# Fitting a nanobody to a charged helical surface

How can a binder cover hydrophobic side chains that lie among charged ones? Burying a nonpolar surface is usually favorable, but stripping water from a nearby charge is costly unless a polar partner takes its place. The target here, a chemoreceptor zinc-binding domain-containing protein from Pseudomonadota, poses this problem on helices that mix glutamate, aspartate and arginine with valine, leucine and methionine.

Target sequence: MSGLSTSAMDKRPFKGKGGSEGMSQWVLEWQHRNARALERVVRDMEAVAQESKRMPGSQWYLYLHSRKDTGQRFLMWRSYGARKHVHVSWDRMKAMLERMDASAREHYEEVNLMAQLLNAKEKAARTALNLANALLEGSEE

Starting nanobody (VHH): QLQLVESGGGLVQAGGSMRLSCAASRNIVILETGWHRQAPGKQRELVAKIVLFSIDYADSVKGRFTISRDNTKNTVYLQMNSLKVEDTAVYYCAAFLLTSGRSYWGQGTQVTVSS

Structure prediction before any mutation:
């Protein structure tokens, strides 16, 4: 998870030396780096979702969801079903995983931790990107 | 239980190349997997590791060694180029679980670089 850059500036526009052109350049660079970081995280999320379909038991998989209103991407567990696939919370899965052998349970636990980490990284990168965009829009006034 | 089996070690001249393989008994794509080495009289050290798309190398091997993974074969590789005498060690494949702290190790394979 080494895709994040260190060259972003998240300060709001202000009066004085340096002007709005200097501020916009730093914010644009920050926007660009967070957009790239977000792309890399989503790529990792897609890989985890794909690999989750090869899990022991074939009862659950990770689905990469998108929120329509914000565009937030996140991994969530679903159960396979004859009629439909439904969301399953991790807490409920833990109870059901007690019936699996230790090796299979361990594998699900590792995948879930990775999914939680990626969900957090997506949210952080998206939040930074949204803040950069807001700063750039404010400078147009 | 996760089993790891190394292959590919042996004797090589300085400046030469060698490829190590590590076959895993189950899917390792989301696990932190990689290579460690232990030279005589020294502590075991990380050489390279891979998890998803993230790769990390020890400074001493950057630019000379390449880790890769074949996800369909559950196999991790270490390509070692421009080998030096100080690369002589037993090389171990390892996988680590973040949730439990448990690690799984292969038996190790000897790499000997002669001058």
């Amino acid at each position: 998870m080494s895709g994040l850059s260190t060259s972003a500036m998240d300060k709001r526009p202000f009066k004085g030396k340096g002007g709005s052109e200097g501020m916009s350049q730093w914010v644009l660079e920050w926007q660009h780096r967070n957009a790239r970081a977000l792309e890399r995280v989503v790529r990792d999320m897609e890989a985890v979702a794909q690999e989750s379909k090869r899990m022991p038991g074939s009862q659950w998989y990770l689905y990469l969801h998108s929120r329509k209103d914000t565009g937030q991407r996140f991994l969530m567990w679903r159960s396979y079903g004859a009629r439909k696939h439904v969301h399953v919370s991790w807490d409920r899965m833990k109870a059901m995983l007690e019936r699996m052998d230790a090796s299979a349970r361990e594998h699900y636990e590792e995948v879930n931790l990775m999914a939680q980490l990626l969900n957090a990284k997506e949210k952080a990168a998206r939040t930074a990107l949204n803040l950069a965009n807001a700063l750039l829009e404010g400078s147009e006034e | 239980q996760l089993q790891l089996v190394e292959s590919g070690g042996g004797l090589v001249q300085a400046g030469g190349s060698m490829r190590l393989s590590c076959a895993a008994s189950r899917n390792i794509v989301i696990l932190e997997t990689g290579w460690h080495r232990q030279a005589p009289g020294k502590q075991r050290e990380l050489v390279a590791k891979i998890v998803l798309f993230s790769i990390d190398y020890a400074d001493s091997v950057k630019g000379r060694f390449t880790i890769s993974r074949d996800n369909t074969k559950n196999t991790v590789y270490l390509q070692m180029n421009s080998l030096k005498v100080e690369d002589t060690a037993v090389y171990y494949c390892a996988a680590f679980l973040l949730t439990s702290g448990r690690s799984y190790w292969g038996q190790g394979t000897q790499v000997t670089v002669s001058s």

All structures and outcomes are computed rather than measured, with each edit's effect inferred from how a predictive model rates the interface. Each design is compared with the parent, the best design up to that point. Edited residues always belong to the binder, and numbering runs sequentially along each chain, without an antibody scheme.

## Ser103Thr

Q: Ser103, in CDR3, has no lasting contact with the target. What happens when threonine adds a methyl group?

A: Predicted affinity increases greatly, and this design becomes the parent. Thr103 has no lasting contact either, and binder Asn27 loses its hydrogen bond to target Glu51, so the contacts do not explain the gain. An effect on loop shape is possible.

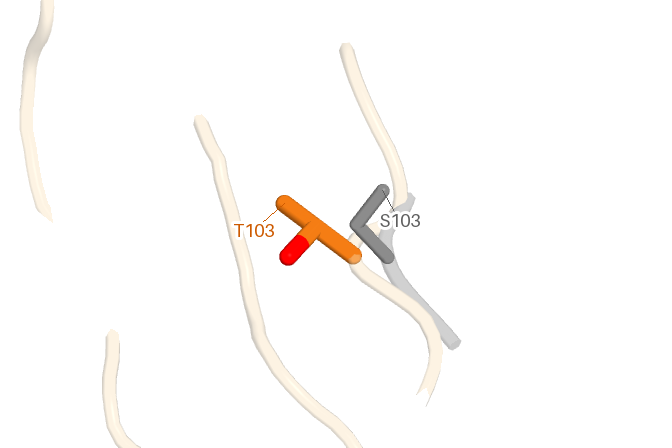
Ser103Thr, with the old binder laid onto the new pose, the old side chain gray and the new one orange; target residues, blue in close-ups, are too distant to appear. Throughout, dashed lines are the polar contacts of just the one model drawn; only those that persist from model to model count as bonds in the text.

## Phe53Thr

Q: Phe53, in CDR2, rests against target Arg43 and Ala47, and its backbone hydrogen-bonds to target Asp44. How does a small polar residue compare?

A: The design is predicted to bind better, and the edit is kept. Thr53 gives up Ala47, retains the other contacts and adds a side-chain hydrogen bond to Asp44. Binder Arg26 also picks up a salt bridge with target Glu106. A hydroxyl probably suits this charged spot better than a phenyl ring.

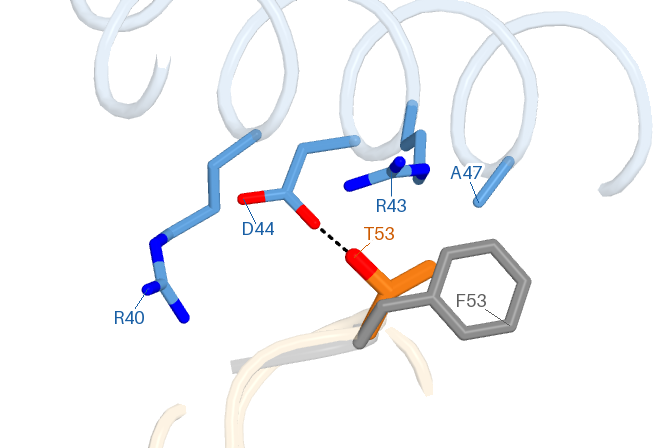
Phe53Thr beside target Arg40, Arg43, Asp44 and Ala47.

## Ser54Tyr

Q: Ser54, in CDR2, only grazes target Arg40 and Asp44. What does the longer reach of tyrosine do?

A: The edit is expected to hurt, so serine stays. Tyr54 does lie against Arg40, but fitting a bulky ring at this polar edge may cost more than the contact returns.

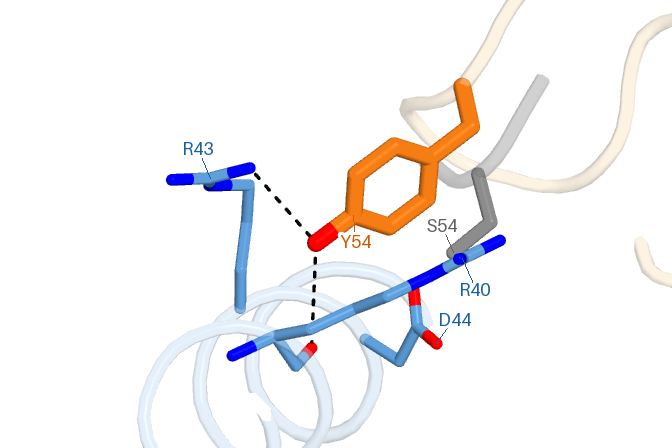
Ser54Tyr with target Arg40, Arg43 and Asp44.

## Leu98Arg

Q: Leu98, in CDR3, packs against target Glu110, Leu113 and Met114, with a backbone hydrogen bond to Glu110. How does arginine fare beside that acid?

A: Predicted affinity decreases, and the parent stands. Arg98 keeps the backbone bond but loses the packing and forms no salt bridge. The position appears to need nonpolar surface facing Leu113 and Met114.

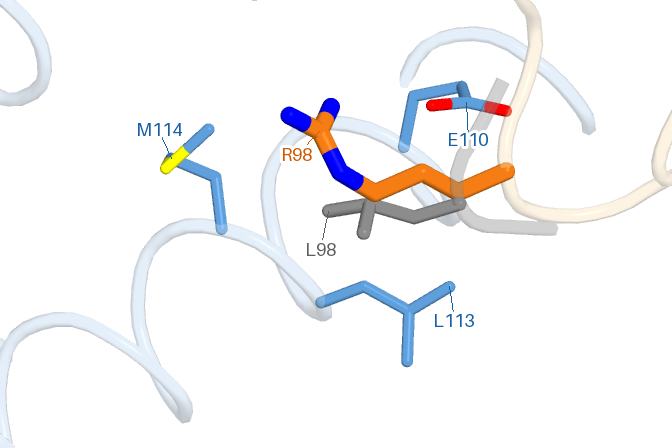
Leu98Arg with target Glu110, Leu113 and Met114.

## Val29Ala

Q: Val29, in CDR1, leans on target Glu51. What follows from trimming it to alanine?

A: The calculation favors the edit, which is carried forward. Ala29 still touches Glu51, and binder framework residue Asn71 now hydrogen-bonds to that glutamate, although the salt bridge from binder Arg26 to target Glu106 is lost. The smaller side chain may give Glu51 room to reach a polar partner.

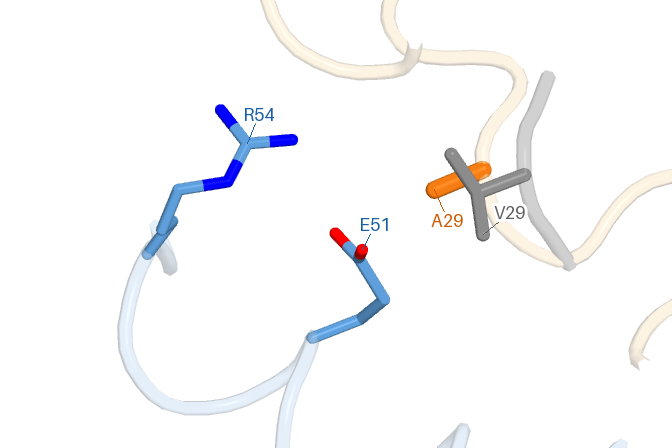
Val29Ala near target Glu51 and Arg54.

## Ser54Thr

Q: In this parent, Ser54 of CDR2 just brushes target Asp44. Does branching the side chain matter?

A: Predicted affinity is about the same, and serine is retained. Thr54 is equally marginal to Asp44, so its extra methyl probably has little to interact with.

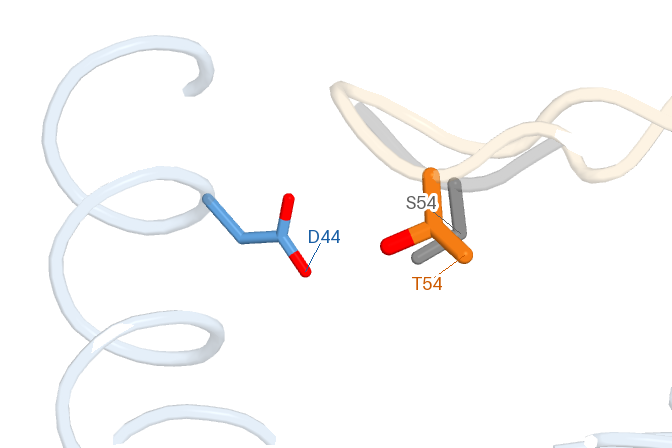
Ser54Thr next to target Asp44.

## Thr99Tyr

Q: Thr99, in CDR3, contacts target Glu109, Glu110 and Leu113, and hydrogen-bonds to Glu110 through both backbone and side chain. What if its hydroxyl sits on an aromatic ring?

A: This design is predicted to bind worse and is set aside. Tyr99 keeps the packing and backbone bond but loses the side-chain bond. Binder Leu98 also leaves target Met114, while binder Arg26 regains its salt bridge. The ring's bulk may shift how the loop sits.

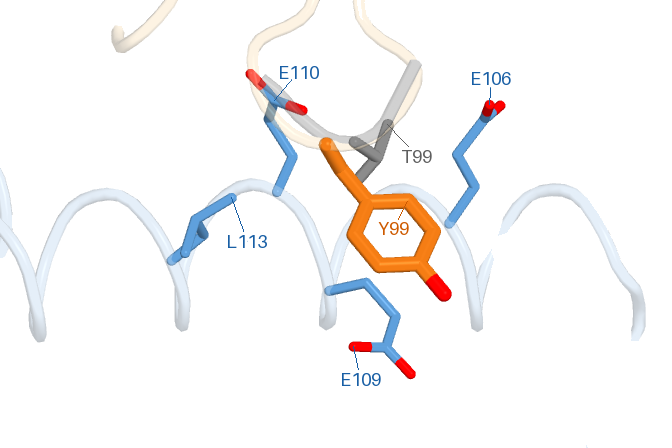
Thr99Tyr among target Glu106, Glu109, Glu110 and Leu113.

## Thr99Gly

Q: Glycine removes the Thr99 side chain, which touches target Glu109, Glu110 and Leu113. What is the effect?

A: The calculation shows no clear preference, and threonine stays. Gly99 retains only the backbone hydrogen bond to Glu110. This suggests that the threonine side chain is dispensable, and that tyrosine's penalty comes more from bulk than from a lost hydrogen bond.

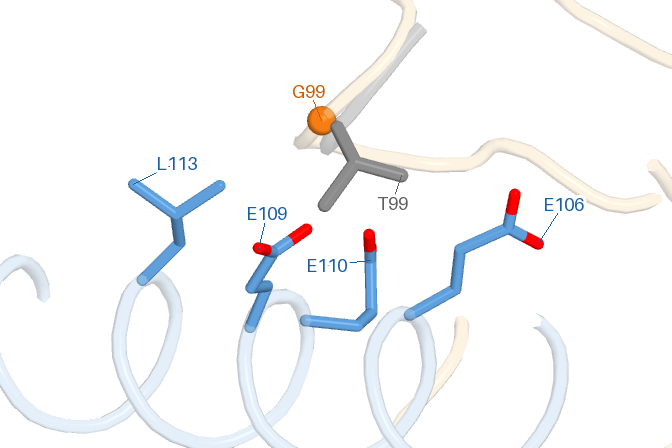
Thr99Gly with target Glu106, Glu109, Glu110 and Leu113.

## Thr53Asn

Q: Thr53, in CDR2, rests on target Arg43 and hydrogen-bonds to target Asp44 through backbone and side chain. How does an amide compare with the hydroxyl?

A: Binding is predicted to be similar, so the parent is unchanged. Asn53 preserves the bonding to Asp44 and trades the packing against Arg43 for a hydrogen bond to that residue's backbone. Either compact polar side chain seems able to satisfy the aspartate.

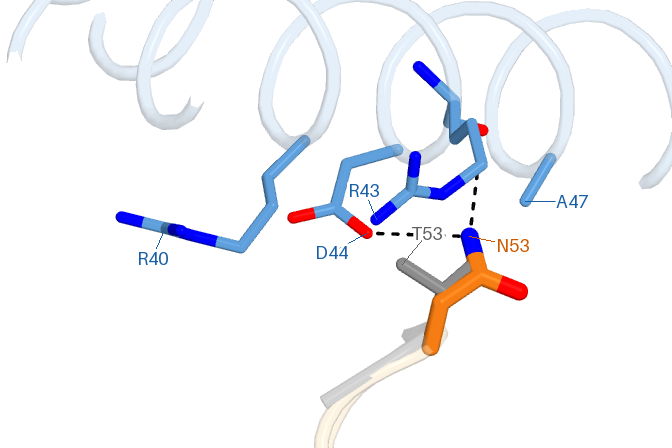
Thr53Asn beside target Arg40, Arg43, Asp44 and Ala47.

## Val51Gln

Q: Val51, in CDR2, makes only glancing contact with target Asp44 and Met114. What does a longer, polar residue change?

A: Predicted affinity hardly moves, and valine remains. Gln51 only skims Met114, suggesting a peripheral position. Elsewhere, binder Arg26 gains packing and a salt bridge with target Glu106, plus a hydrogen bond to its backbone, without evident net benefit.

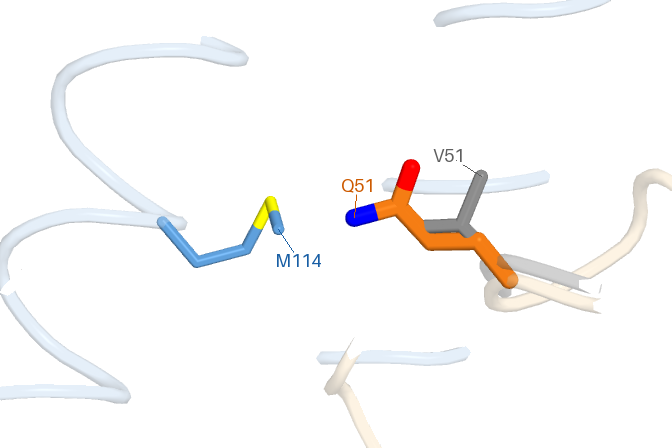
Val51Gln near target Met114.

## Leu31Arg

Q: Leu31, in CDR1, lies against target Glu110. What comes of placing a positive charge here?

A: The edit is disfavored by the calculation and dropped. Arg31 touches Glu110 without forming a salt bridge. Binder Arg26 and Thr99 gain contacts with target Glu106, but binder Leu97 loses target Glu110 and Thr99 loses target Leu113. Arginine seems to disturb the packing of neighboring CDR3.

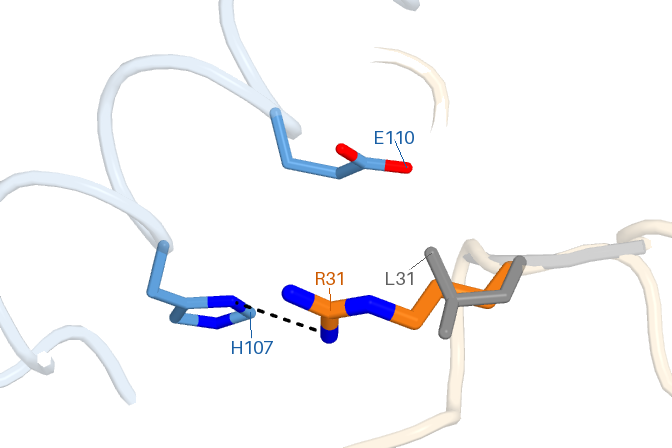
Leu31Arg with target His107 and Glu110.

## Ile30Arg

Q: Ile30, in CDR1, sits against target Glu110 and Val111, with target Glu51 nearby. How does arginine do between these acids?

A: Predicted affinity decreases sharply, and isoleucine stays. Arg30 touches Val111 and Glu51, forming a salt bridge with the latter and a hydrogen bond to its backbone. However, binder Ala29 and Asn71 lose Glu51, and binder Thr53 loses target Arg43. The new pairing probably cannot repay displacing those partners and bringing a charge against a nonpolar patch.

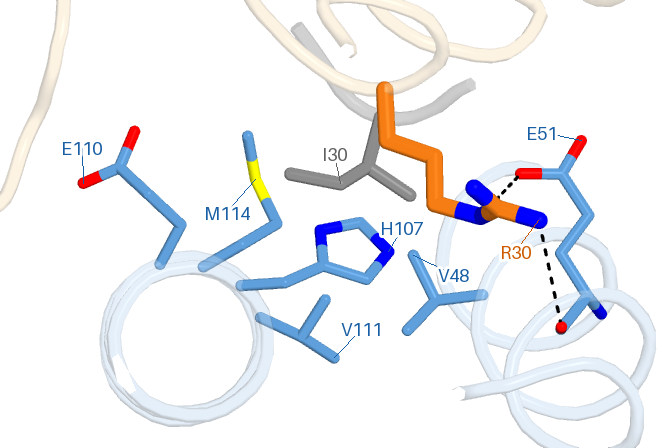
Ile30Arg amid target Val48, Glu51, His107, Glu110, Val111 and Met114.

## Leu31Phe

Q: Phenylalanine keeps CDR1 position 31 hydrophobic, where leucine meets target Glu110. How does the ring compare?

A: It is expected to hurt, so leucine is retained. Phe31 still meets Glu110, and binder Arg26 regains its salt bridge, so the contacts offer no clear cause. Since arginine is also disfavored, leucine's size and shape may be what fits.

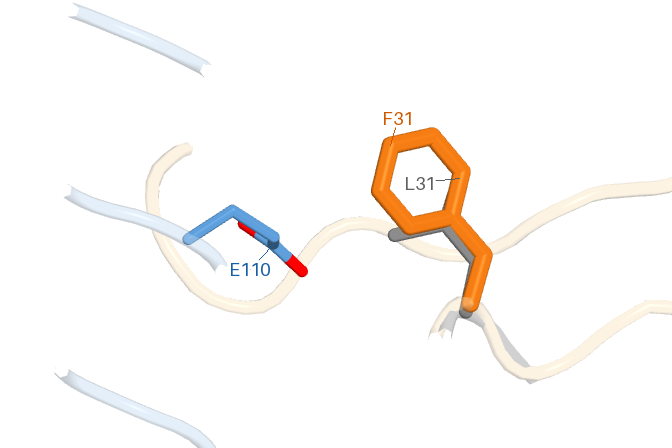
Leu31Phe beside target Glu110.

## Ile30Val

Q: Valine is one carbon smaller than Ile30, the CDR1 residue resting on target Glu110 and Val111. Does the difference register?

A: The two are predicted to bind about equally, and the parent stands. Val30 keeps those contacts and also touches target Met114. A branched nonpolar side chain of either size appears adequate.

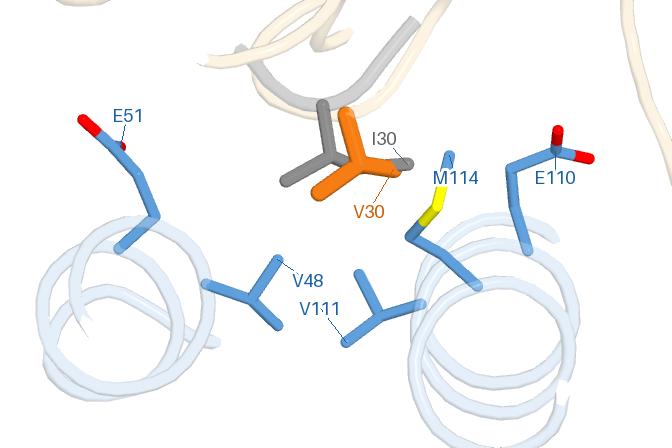
Ile30Val amid target Val48, Glu51, Glu110, Val111 and Met114.

## Leu52Tyr

Q: Leu52, in CDR2, nestles against target Asp44, Val48 and Met114. What does the broader side chain of tyrosine do?

A: The calculation strongly disfavors it, and the edit is discarded. Tyr52 keeps those neighbors and reaches target Leu118, while binder Ile30 gains target Glu51 and Met114. Yet binder Thr53 loses its packing against target Arg43 and its backbone bond to Asp44. The larger ring probably pushes the adjacent stretch of CDR2 out of place.

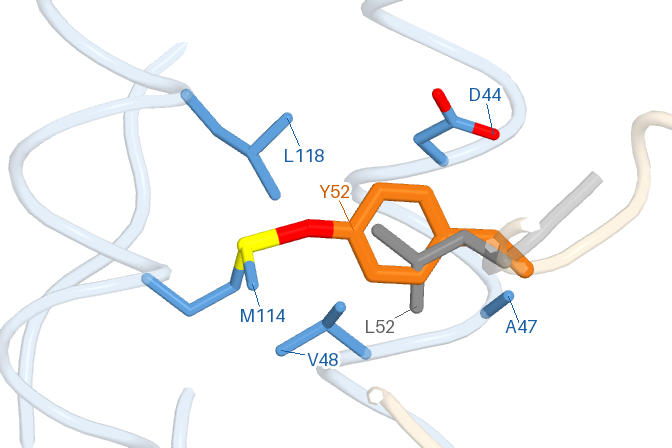
Leu52Tyr with target Asp44, Ala47, Val48, Met114 and Leu118.

## Ser54Asn

Q: Ser54, in CDR2, scarcely reaches target Asp44. What happens with the somewhat longer asparagine?

A: Predicted affinity stays level, so serine remains. Asn54 hydrogen-bonds to Asp44 and lies against target Arg40. At the edge of the interface, these contacts may merely replace interactions with water.

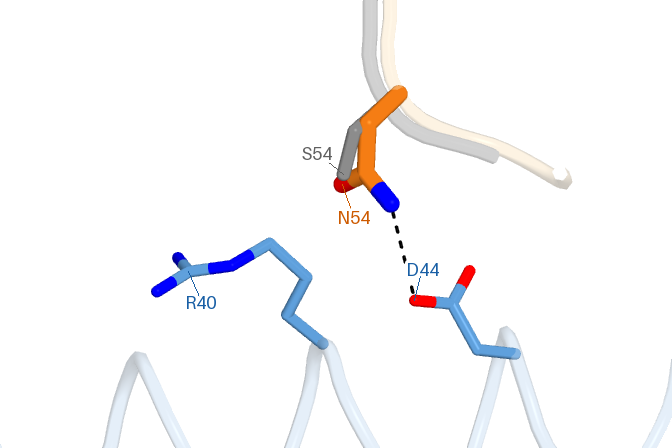
Ser54Asn beside target Arg40 and Asp44.

## Phe96Tyr

Q: Phe96, in CDR3, has only faint contact with target Glu110. What does adding a hydroxyl do?

A: It is expected neither to help nor to hurt, and is not adopted. Tyr96 engages Glu110 no more closely, so the hydroxyl apparently finds no partner on the target.

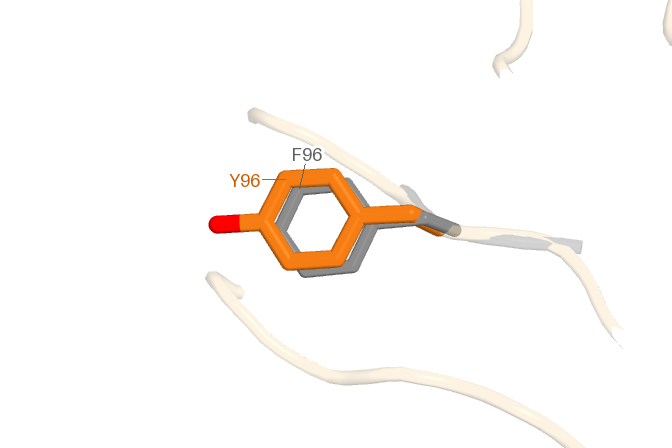
Phe96Tyr, with no target residue near enough to be drawn.

## Ile30Asp

Q: Aspartate puts a short, charged side chain in CDR1 where Ile30 meets target Glu110 and Val111. How does the design respond?

A: It is predicted to bind far worse, and the parent is kept. Asp30 touches only Val111. Repulsion from nearby target glutamates and the cost of dehydrating a carboxylate are likely causes. With both charges strongly disfavored and valine tolerated, the position seems to call for a nonpolar residue.

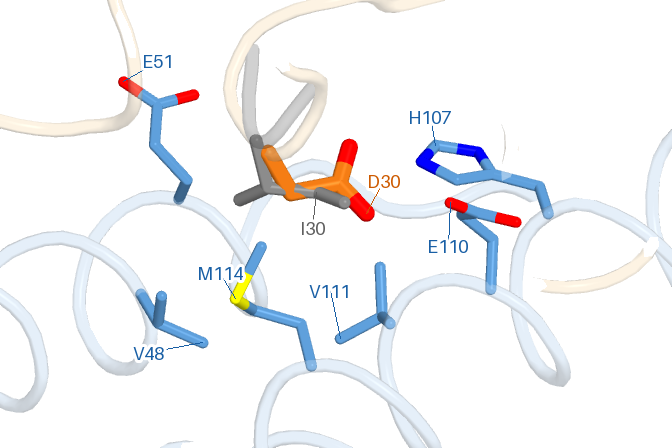
Ile30Asp amid target Val48, Glu51, His107, Glu110, Val111 and Met114.

## What this target wants from a binder

The best design overall is Val29Ala/Phe53Thr/Ser103Thr. It is predicted to bind far better than the start, and its interface is modelled with confidence.

Final sequence: QLQLVESGGGLVQAGGSMRLSCAASRNIAILETGWHRQAPGKQRELVAKIVLTSIDYADSVKGRFTISRDNTKNTVYLQMNSLKVEDTAVYYCAAFLLTSGRTYWGQGTQVTVSS

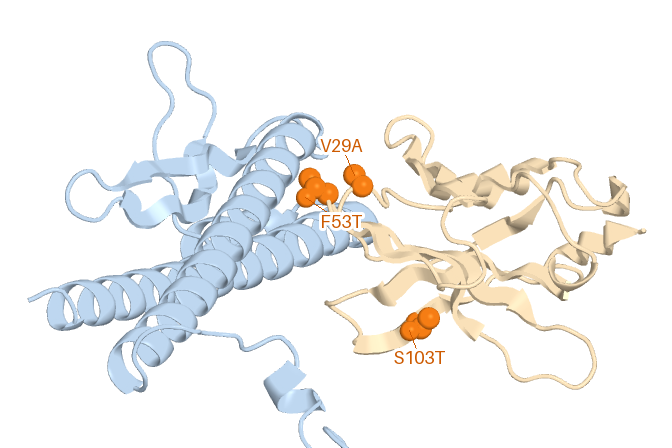
The whole final complex, with the target pale blue, the binder pale orange and the side chains of Val29Ala/Phe53Thr/Ser103Thr as orange spheres.

The predictions favor medium-sized aliphatic residues at the center of the interface. Binder Ile30 (or valine) covers target Val111, binder Leu52 covers target Val48 and Met114, and binder Leu98 covers target Leu113 and Met114. Binder Leu31 and the untested Leu97 lie along target Glu110.

Around that center, the calculation prefers compact residues and neutral hydrogen-bond partners for the target's acids. Threonine or asparagine at binder position 53 serves Asp44, the backbone at binder positions 98 and 99 serves Glu110, and alanine at position 29 accompanies a bond from binder Asn71 to Glu51. Threonine is strongly favored at binder position 103, for reasons the contacts do not reveal.

The predictions argue against charge at binder position 30, arginine at 31 or 98, and the aromatic rings tried at 31, 52, 53, 54 and 99. On this surface, a nearby acid is not reason enough to add arginine, and an extra contact is unlikely to raise predicted affinity if it dislodges its neighbors.